Binding an open strand edge on pyrroline-5-carboxylate reductase

An open β-strand edge poses two chemical problems at once: its backbone amides and carbonyls need hydrogen-bond partners, and the nonpolar side chains around it need covering. The site on this pyrroline-5-carboxylate reductase from Rhodobacterales was such an edge, flanked by hydrophobic helix and loop surfaces. Every structure and binding outcome here came from computation, not measurement.

Target sequence: MIDQSDVIFLGLMAEGAGQALQQLRFREGQQVVSFMAGMGLEDLTDLVRPAAAQAVMMPFPGIAQGGSPIMALGDIALLSAIFEPQNRIFPLSDQAELEAYLAAQAVLSPVARLIADAASWLAPQVDDPQAAEAFLRMLVSTSLEASSPETLIEALNTPGGYNQRLRLHMEGCGLRSDLESGLSSLHPGH

Starting 63-residue minibinder: MEIELEETEDTVVLRAPAKPPKRRMAIFFEVDGKLYVVEINGKDDDDDDEDYFEFYLPLSLLI

The two are predicted to dock like this:
């Protein structure tokens, strides 16, 4: 199977990849695509010779539904032929940029937590808690799809309005500095 | 090593552009310390009239 394949995707733990790859025999003309964020293309090239280390890509869970971002470093044309137009490739310049994106994408989880907690606060106050959660998810997702975050914040900045008051409350509690600290801890290599 | 996987809660299926490339693809991946090899898109490089190919991604590889 591996020796008969032209494109090989690797989904290994980076720290064990060298040992695992010794169990494979690559042939010239094979193209390798890695999901391993912890291993750059230069290091991968030595491990997969004589195959070519063509790209690193990082998919997200929404890739099956389509409309999902994909981070990619290396041969974008190969990946585009496989994954677009169903999904969108965001080409990256180098390993350092890939690692920065990996830290920043983690913002998804605390955003999801924030929406979940707002839905939980709302649930005992409504007849249909499932509809209330769906409303909040839809409100956030469609608004951010339609506008950049700064444009959306300004549009929701009516003096004394509910959006302004809640945002300023969270900021006053240290939201920005806590987020920056957390992101920096995920990306210590500077 | 060759293991056939079907769509389950542990995998996802991606439908790609209509005439998939005439290339054989495989994924070599690790789940809970075990190594697996799976043929991707389920087709040899035959030039048939398929409008898409299926691309299996183990959930352990998704961020």
């Amino acid at each position: 199977m591996i020796d008969q394949s032209d494109v090989i995707f690797l989904g290994l733990m980076a720290e064990g990849a060298g040992q695992a790859l010794q169990q494979l025999r690559f042939r010239e003309g094979q193209q390798v695509v890695s999901f391993m964020a912890g291993m750059g293309l230069e290091d991968l090239t030595d491990l997969v010779r004589p195959a070519a280390a063509q790209a690193v890509m990082m998919p997200f869970p929404g890739i099956a539904q389509g409309g999902s971002p994909i981070m990619a470093l290396g041969d974008i044309a190969l990946l585009s032929a496989i994954f677009e137009p169903q999904n969108r490739i965001f080409p990256l310049s180098d390993q350092a940029e890939l690692e920065a994106y990996l830290a920043a994408q983690a913002v998804l989880s605390p955003v999801a937590r924030l929406i979940a907690d707002a839905a939980s606060w709302l649930a005992p106050q409504v007849d249909d808690p499932q509809a209330a959660e769906a409303f909040l998810r839809m409100l956030v997702s469609t608004s951010l799809e339609a506008s950049s975050p700064e444009t959306l914040i300004e549009a929701l900045n009516t003096p004394g309005g509910y959006n302004q008051r809640l945002r300023l409350h969270m900021e006053g509690c240290g939201l920005r500095s806590d987020l920056e600290s957390g992101l920096s801890s995920l990306h210590p290599g500077h | 090593m060759e293991i056939e996987l079907e769509e389950t809660e542990d995998t996802v299926v991606l439908r790609a552009p209509a005439k998939p490339p005439k290339r054989r693809m495989a994924i070599f991946f690790e789940v809970d310390g075990k190594l697996y090899v799976v043929e991707i898109n389920g087709k040899d490089d035959d030039d048939d009239d398929e409008d898409y190919f299926e691309f299996y991604l183990p959930l352990s590889l998704l961020i």

At the start, the binder's third strand paired through R24, A26, F28 and E30 with the target's backbone from D6 to G11. Its second strand lay against target I63, A64 and F83, and its C-terminal loop reached the target's M58 to P61 stretch. A script chose the changes, applying each trial to the best design so far, the incumbent.

1. The predicted affinity conferred by I27->F and F28->S trailed that of the incumbent. Binder I27 had rested on target F9, while binder F28 hydrogen-bonded through its backbone to target F9 and G11 and covered L10, L12 and L24. The variant could not be placed reliably, so its contacts were unknown. Serine may have left the leucines uncovered, or the new ring at 27 may have crowded the interface.

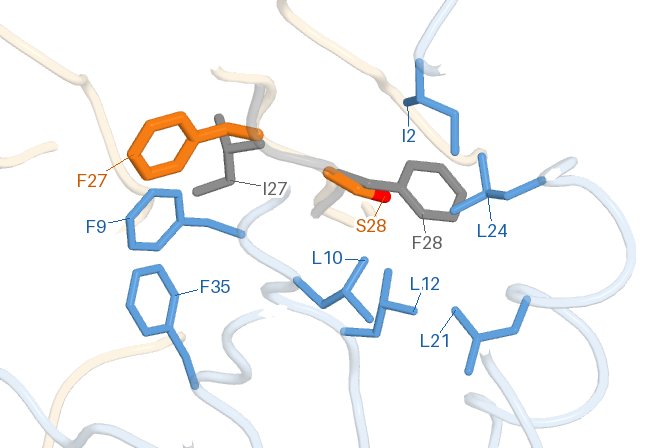
I27->F and F28->S near target F9, L10, L12 and L24, with old side chains in gray, new ones in orange and target residues in blue. The close-ups each come from a single predicted structure, whose polar contacts are dashed; the text goes by what most predictions agree on, which may be fewer bonds.

2. With M1->I, predicted binding was essentially unaffected. The binder's first residue, previously without a steady partner, now touched the target's own M1. Binder M25 gained target F9, but binder V12 lost target A64 and binder E30 lost its side-chain packing with target M13. Contact between two chain ends was probably worth little, and the change was dropped.

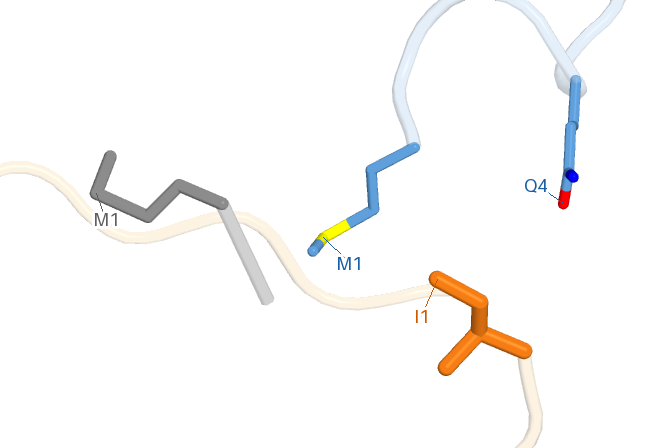
M1->I near target M1 and Q4, with the old binder overlaid on the new pose.

3. Given I27->L and L62->V, the binder was predicted to hold the target more tightly. Leucine on the pairing strand kept target F9 and also reached F35. Valine in the C-terminal loop kept target P59 and P61 and added F60. Elsewhere, binder M25, F55 and I63 picked up target F9, F35 and L102, respectively. Both changes reshaped a side chain while keeping it aliphatic, plausibly improving the fit against the target's rings. Neither was tested alone, and both went into the new incumbent.

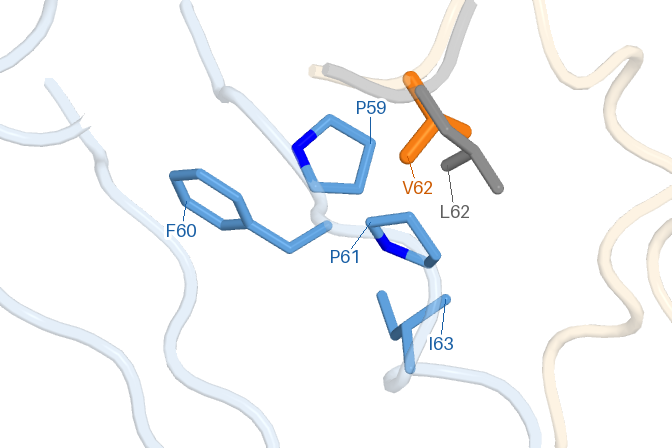
L62->V beside target P59, F60, P61 and I63.

4. Versus the incumbent, P17->K was expected to bind about equally well. The proline, in the binder's second strand, had only grazed target A81, I82, E84 and Q86. Lysine lay against target Q86 and made a backbone hydrogen bond to N87, while binder V62 lost target P59. The new contacts apparently brought no net benefit, and proline stayed.

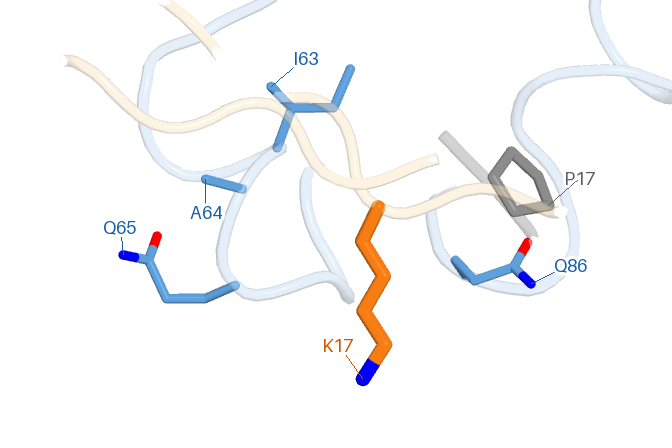
P17->K with target I63, A64, Q65 and Q86, the old binder overlaid on the new pose.

5. As far as predicted binding went, P17->K together with K22->I was beneficial. This time binder K17 formed a backbone-to-backbone hydrogen bond with target I82. In the following loop, where K22 had had no steady partner, isoleucine settled on target V7, a good nonpolar match. Binder V13 and R15 engaged target A64 and binder R23 bonded to target D6, although binder F55 lost target F35 and binder L57 lost target P59. Since P17->K alone had been neutral, K22->I looked like the deciding addition, but it may have needed the lysine. Both were carried forward.

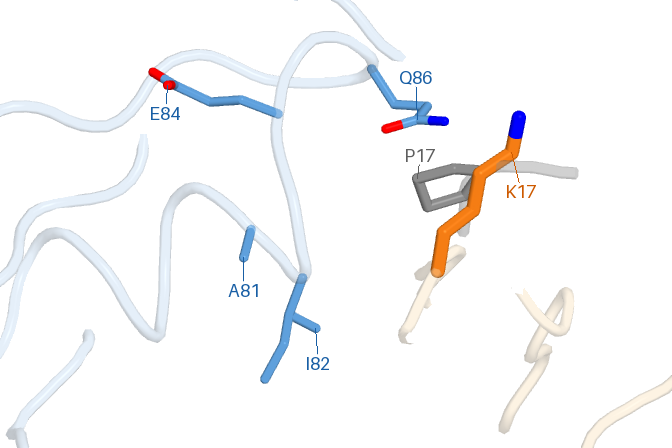
P17->K beside target A81, I82, E84 and Q86.

6. The modelled affinity with L57->Y fell below the incumbent's. Both side chains, on the binder's fifth strand, touched target F35. Binder I22 gained target I82, but binder V12 lost target A64, and binder I63 lost target F60 and its backbone bond with P59. The larger, more polar ring found no new partner and may have displaced the nearby C-terminal loop. Leucine stayed.

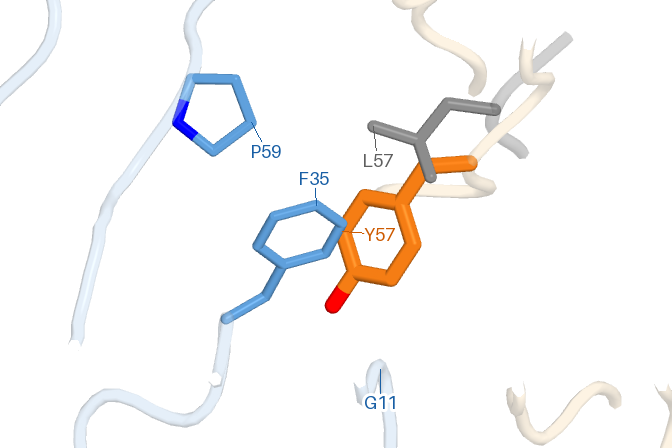
L57->Y near target G11, F35 and P59.

7. With F28->V and V62->Y, predicted binding suffered. Binder V28 preserved the strand pairing and the contacts with target L10 and L24, but fell short of L12, A20 and L21, all of which the phenylalanine reached in the incumbent. Binder Y62 traded target F60 and P61 for M58 and a hydrogen bond to the P59 backbone. Contacts shifted elsewhere too, with gains for binder V13 and L14 and losses for V12, M25 and F29. Either an underfilled pocket or an oversized loop residue could have been responsible, and neither change was kept.

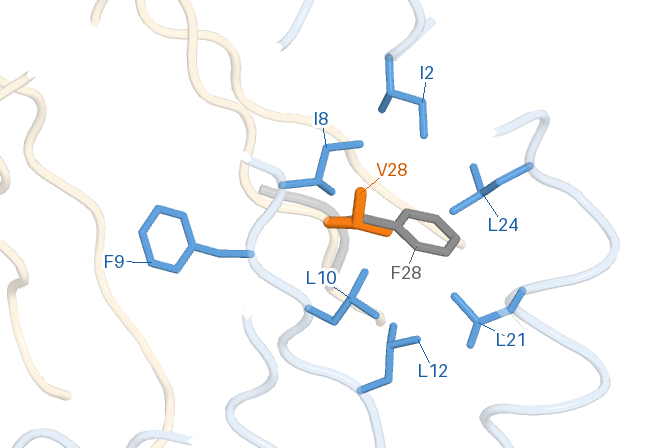
F28->V among target F9, L10, L12, L21 and L24.

8. After I63->P, the binder was predicted to grip the target far more tightly. This C-terminal residue kept target M58, F60 and L102, but gave up Q105 and the backbone hydrogen bond with P59, as expected for a residue with no amide hydrogen. Binder L14 gained target F35 and binder K17 bonded to the target A81 backbone, while binder M25 lost target V7. These contacts hardly explained so large a gain. Proline may have stiffened the tail in a suitable shape while still offering a nonpolar surface. This design became the incumbent.

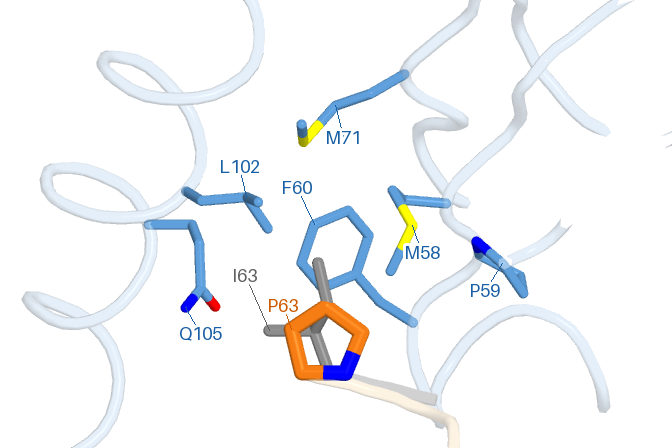
I63->P with target M58, P59, F60, L102 and Q105.

9. Versus the incumbent, F28->W with F29->V was computed to bind worse. Tryptophan kept the strand pairing and target L10 and L24, and reached I2, but let go of L12, A20 and L21. Binder F29 had lain over target G11, which valine only brushed. New contacts from binder L35 to target L12 and L24, and from binder I40 to target F9, did not make up the difference. The indole may have been too bulky or the valine too short. Both were discarded.

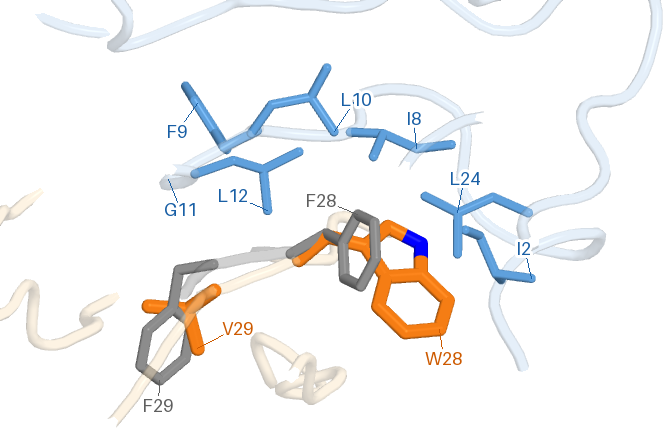
F28->W and F29->V near target I2, F9, L10, G11, L12 and L24.

10. For predicted binding, V37->L was neutral. Valine on the binder's fourth strand had only skimmed target I2 and L24. The longer leucine made proper contact with I2, and binder I22 gained target D6. Extra coverage near the target's N-terminus again seemed to count for little, so the incumbent stood.

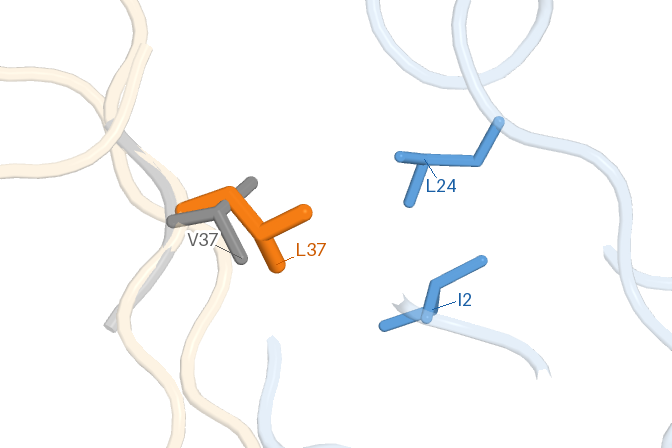
V37->L beside target I2 and L24.

11. The affinity predicted for L57->M and L59->V lagged far behind the incumbent's. Methionine still touched target F35, but valine in the binder's C-terminal loop lost the leucine's hold on target P61. Binder K17 also lost its bond to target A81, while binder A16 and M25 gained target I82 and V7, respectively. Shortening residue 59 may have unseated the loop, though the more flexible methionine could have contributed. Both leucines were retained.

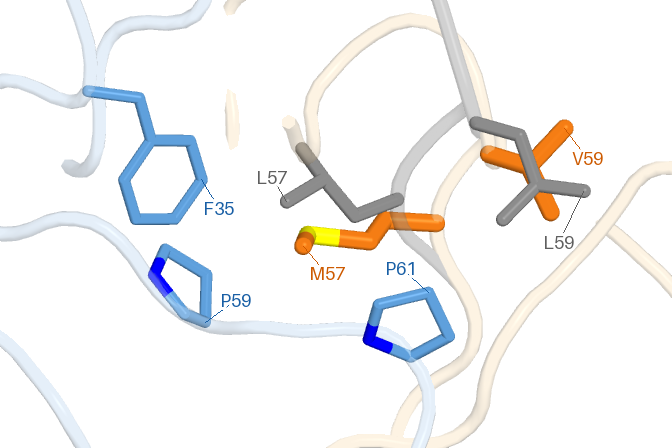
L57->M and L59->V near target F35, P59 and P61.

12. With P21->M and V37->L, modelled binding suffered badly. Binder L37 met target I2 as before, and methionine, like the loop proline it replaced, scarcely reached target D6. Nearby, binder K17 lost its hydrogen bonds to the backbone of target A81 and E84, while binder V13, A16 and K19 made new contacts with target A64, I82 and A81, respectively. Because V37->L alone had been neutral, suspicion fell on losing the proline, which may have shaped the loop between the second and third strands. The pair was dropped.

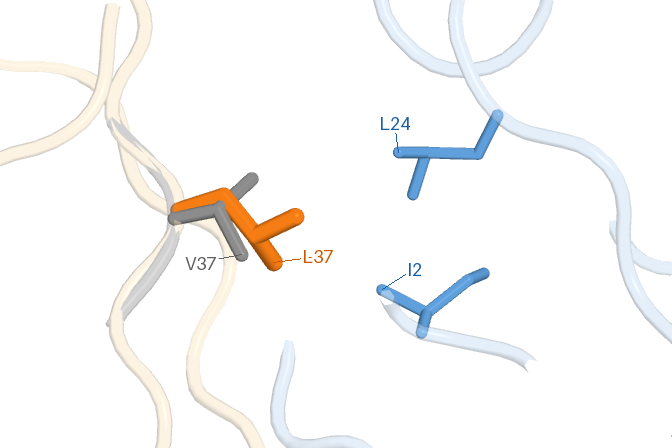
V37->L with target I2 and L24.

13. Carrying V37->L and L61->F, the binder was predicted to hold the target more loosely. Binder L37 again touched target I2. In the C-terminal loop, phenylalanine kept the leucine's contact with target G11 and added L12, and binder P63 reached target Q105. However, binder V13 lost target A64, binder K17 lost target A81, and binder L27 lost target F35. With V37->L neutral by itself, the ring was the likelier cause, perhaps by wedging the surfaces apart. The incumbent remained.

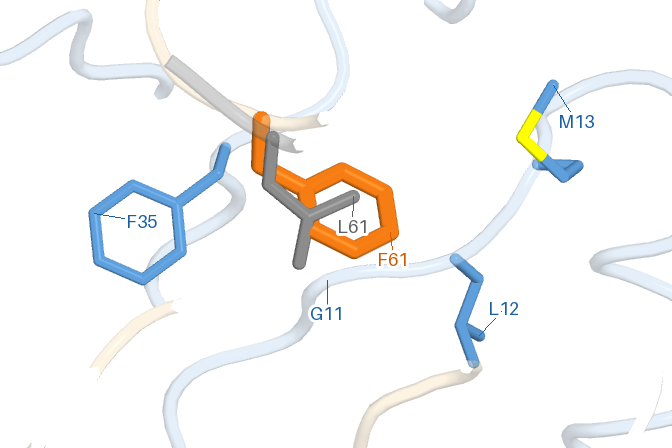
L61->F near target G11, L12, M13 and F35.

14. Versus the incumbent, P21->K was expected to bind far worse. Lysine made only the same glancing approach to target D6 as proline. The rearrangement of trial 12 recurred, with the same gains at binder V13, A16 and K19 and the same loss of K17's bonds to target A81 and E84. This single change isolated position 21. That a charged and a nonpolar replacement behaved alike suggested that proline's backbone constraint was what mattered, and it stayed.

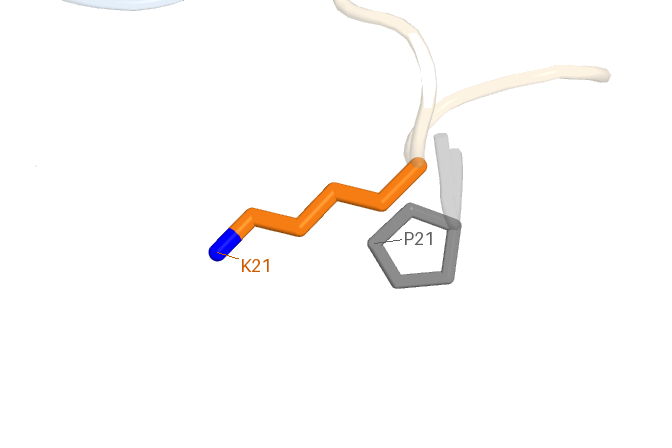
P21->K, with no target residue close enough to be drawn.

15. As far as predicted binding went, L14->Y with L61->V was strongly detrimental. Binder L14, on the second strand, had nestled among target F35, I63 and F83. Tyrosine kept I63 but exchanged both phenylalanines for P61. Binder V61 kept target G11 and added F35, and binder F55 gained target F83. Meanwhile, binder V12 lost target P61, and binder V13 and R15 lost target A64. A tyrosine too large for the pocket could have lifted the strand, although the valine's share was not separated. Neither was adopted.

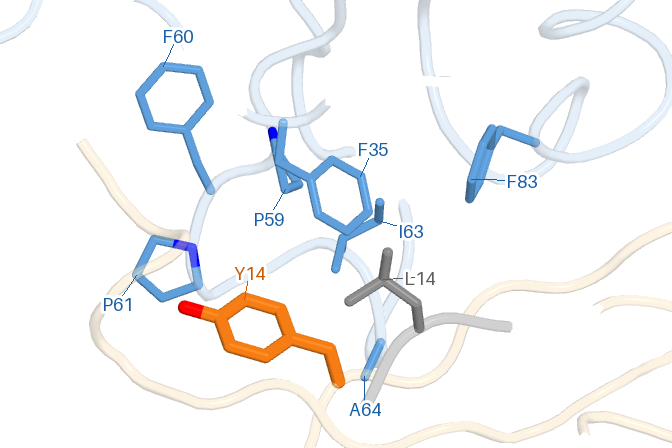
L14->Y among target F35, P61, I63, A64 and F83.

16. The computed affinity with R15->H and L57->K was far below the incumbent's. Binder R15 had hydrogen-bonded to the target A64 backbone, and binder L57 had covered target F35. No trustworthy bound arrangement emerged for the variant. Histidine may have been too short for that bond, and lysine would have put a charge against a hydrophobic surface, but both explanations were conjecture. The changes were rejected.

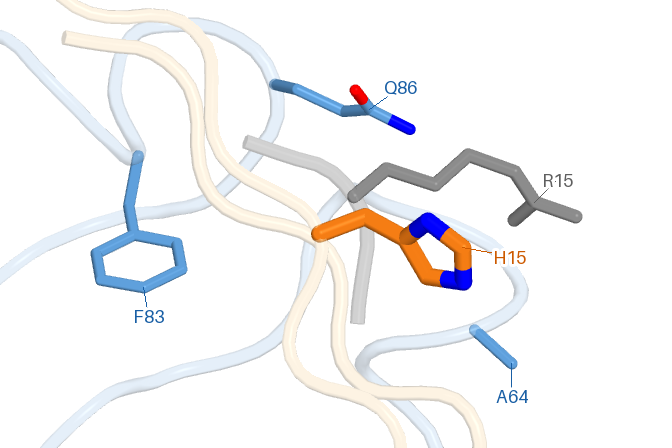
R15->H near target A64, F83 and Q86, with the variant overlaid on the earlier design's pose.

17. With F28->L and F29->L, predicted binding was about unchanged. Binder L28 kept the strand pairing and target L10 and L24, exchanging L12, A20 and L21 for I8 and F26. Binder L29 only skirted target G11 and L12. Binder L35 gained target L24, while binder L27 lost target F35. Evidently neither aromatic ring was essential, and the similar contact losses at 28 and 29 in trials 7 and 9 could not by themselves explain those outcomes. The incumbent was kept.

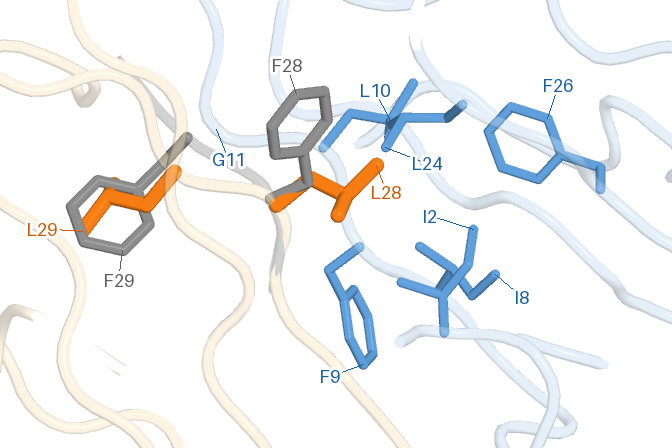
F28->L and F29->L near target I8, F9, L10, G11, L24 and F26.

The best design overall came from trial 8 and carried P17->K, K22->I, I27->L, L62->V and I63->P. Its interface was modelled with confidence, and it was predicted to bind far better than the start.

Final sequence: MEIELEETEDTVVLRAKAKPPIRRMALFFEVDGKLYVVEINGKDDDDDDEDYFEFYLPLSLVP

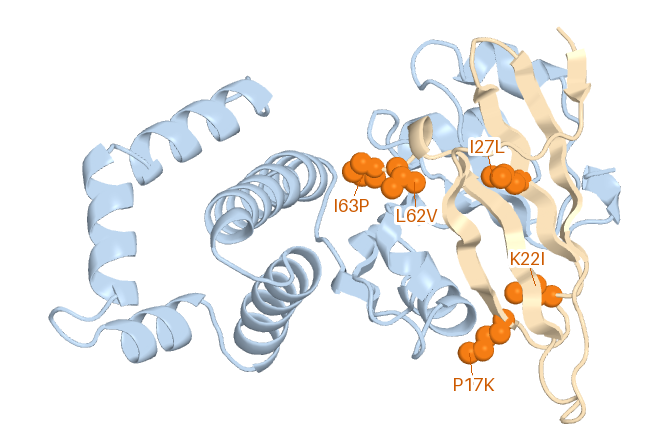
The whole final complex, with the target in pale blue, the binder in pale orange and side chains that differ from the start as orange spheres.

The predictions favored a binder that paired its backbone at 24, 26, 28 and 30 with the target's D6 to G11 edge and surrounded that pairing with well-sized nonpolar side chains. On the binder, that meant phenylalanine or leucine at 28 against target L10 and L24, leucines at 14, 27 and 57 around target F35, and isoleucine at 22 on target V7. The preferred tail had leucines at 59 and 61, valine at 62 and proline at 63, facing target G11, M58, F60, P61 and L102. Binder R15 and K17 supplied hydrogen bonds to the target's backbone at A64 and around I82, and P21 appeared to support the loop despite hardly any contact of its own.

The clearest things to avoid were replacing binder P21 and putting tyrosine at 57. Large rings at 14, 61 or 62, a shorter residue at 59, lysine at 57, and serine, valine or tryptophan at 28 were also disfavored, though each was seen only alongside another change. Extra contact with the target's N-terminus brought no predicted gain.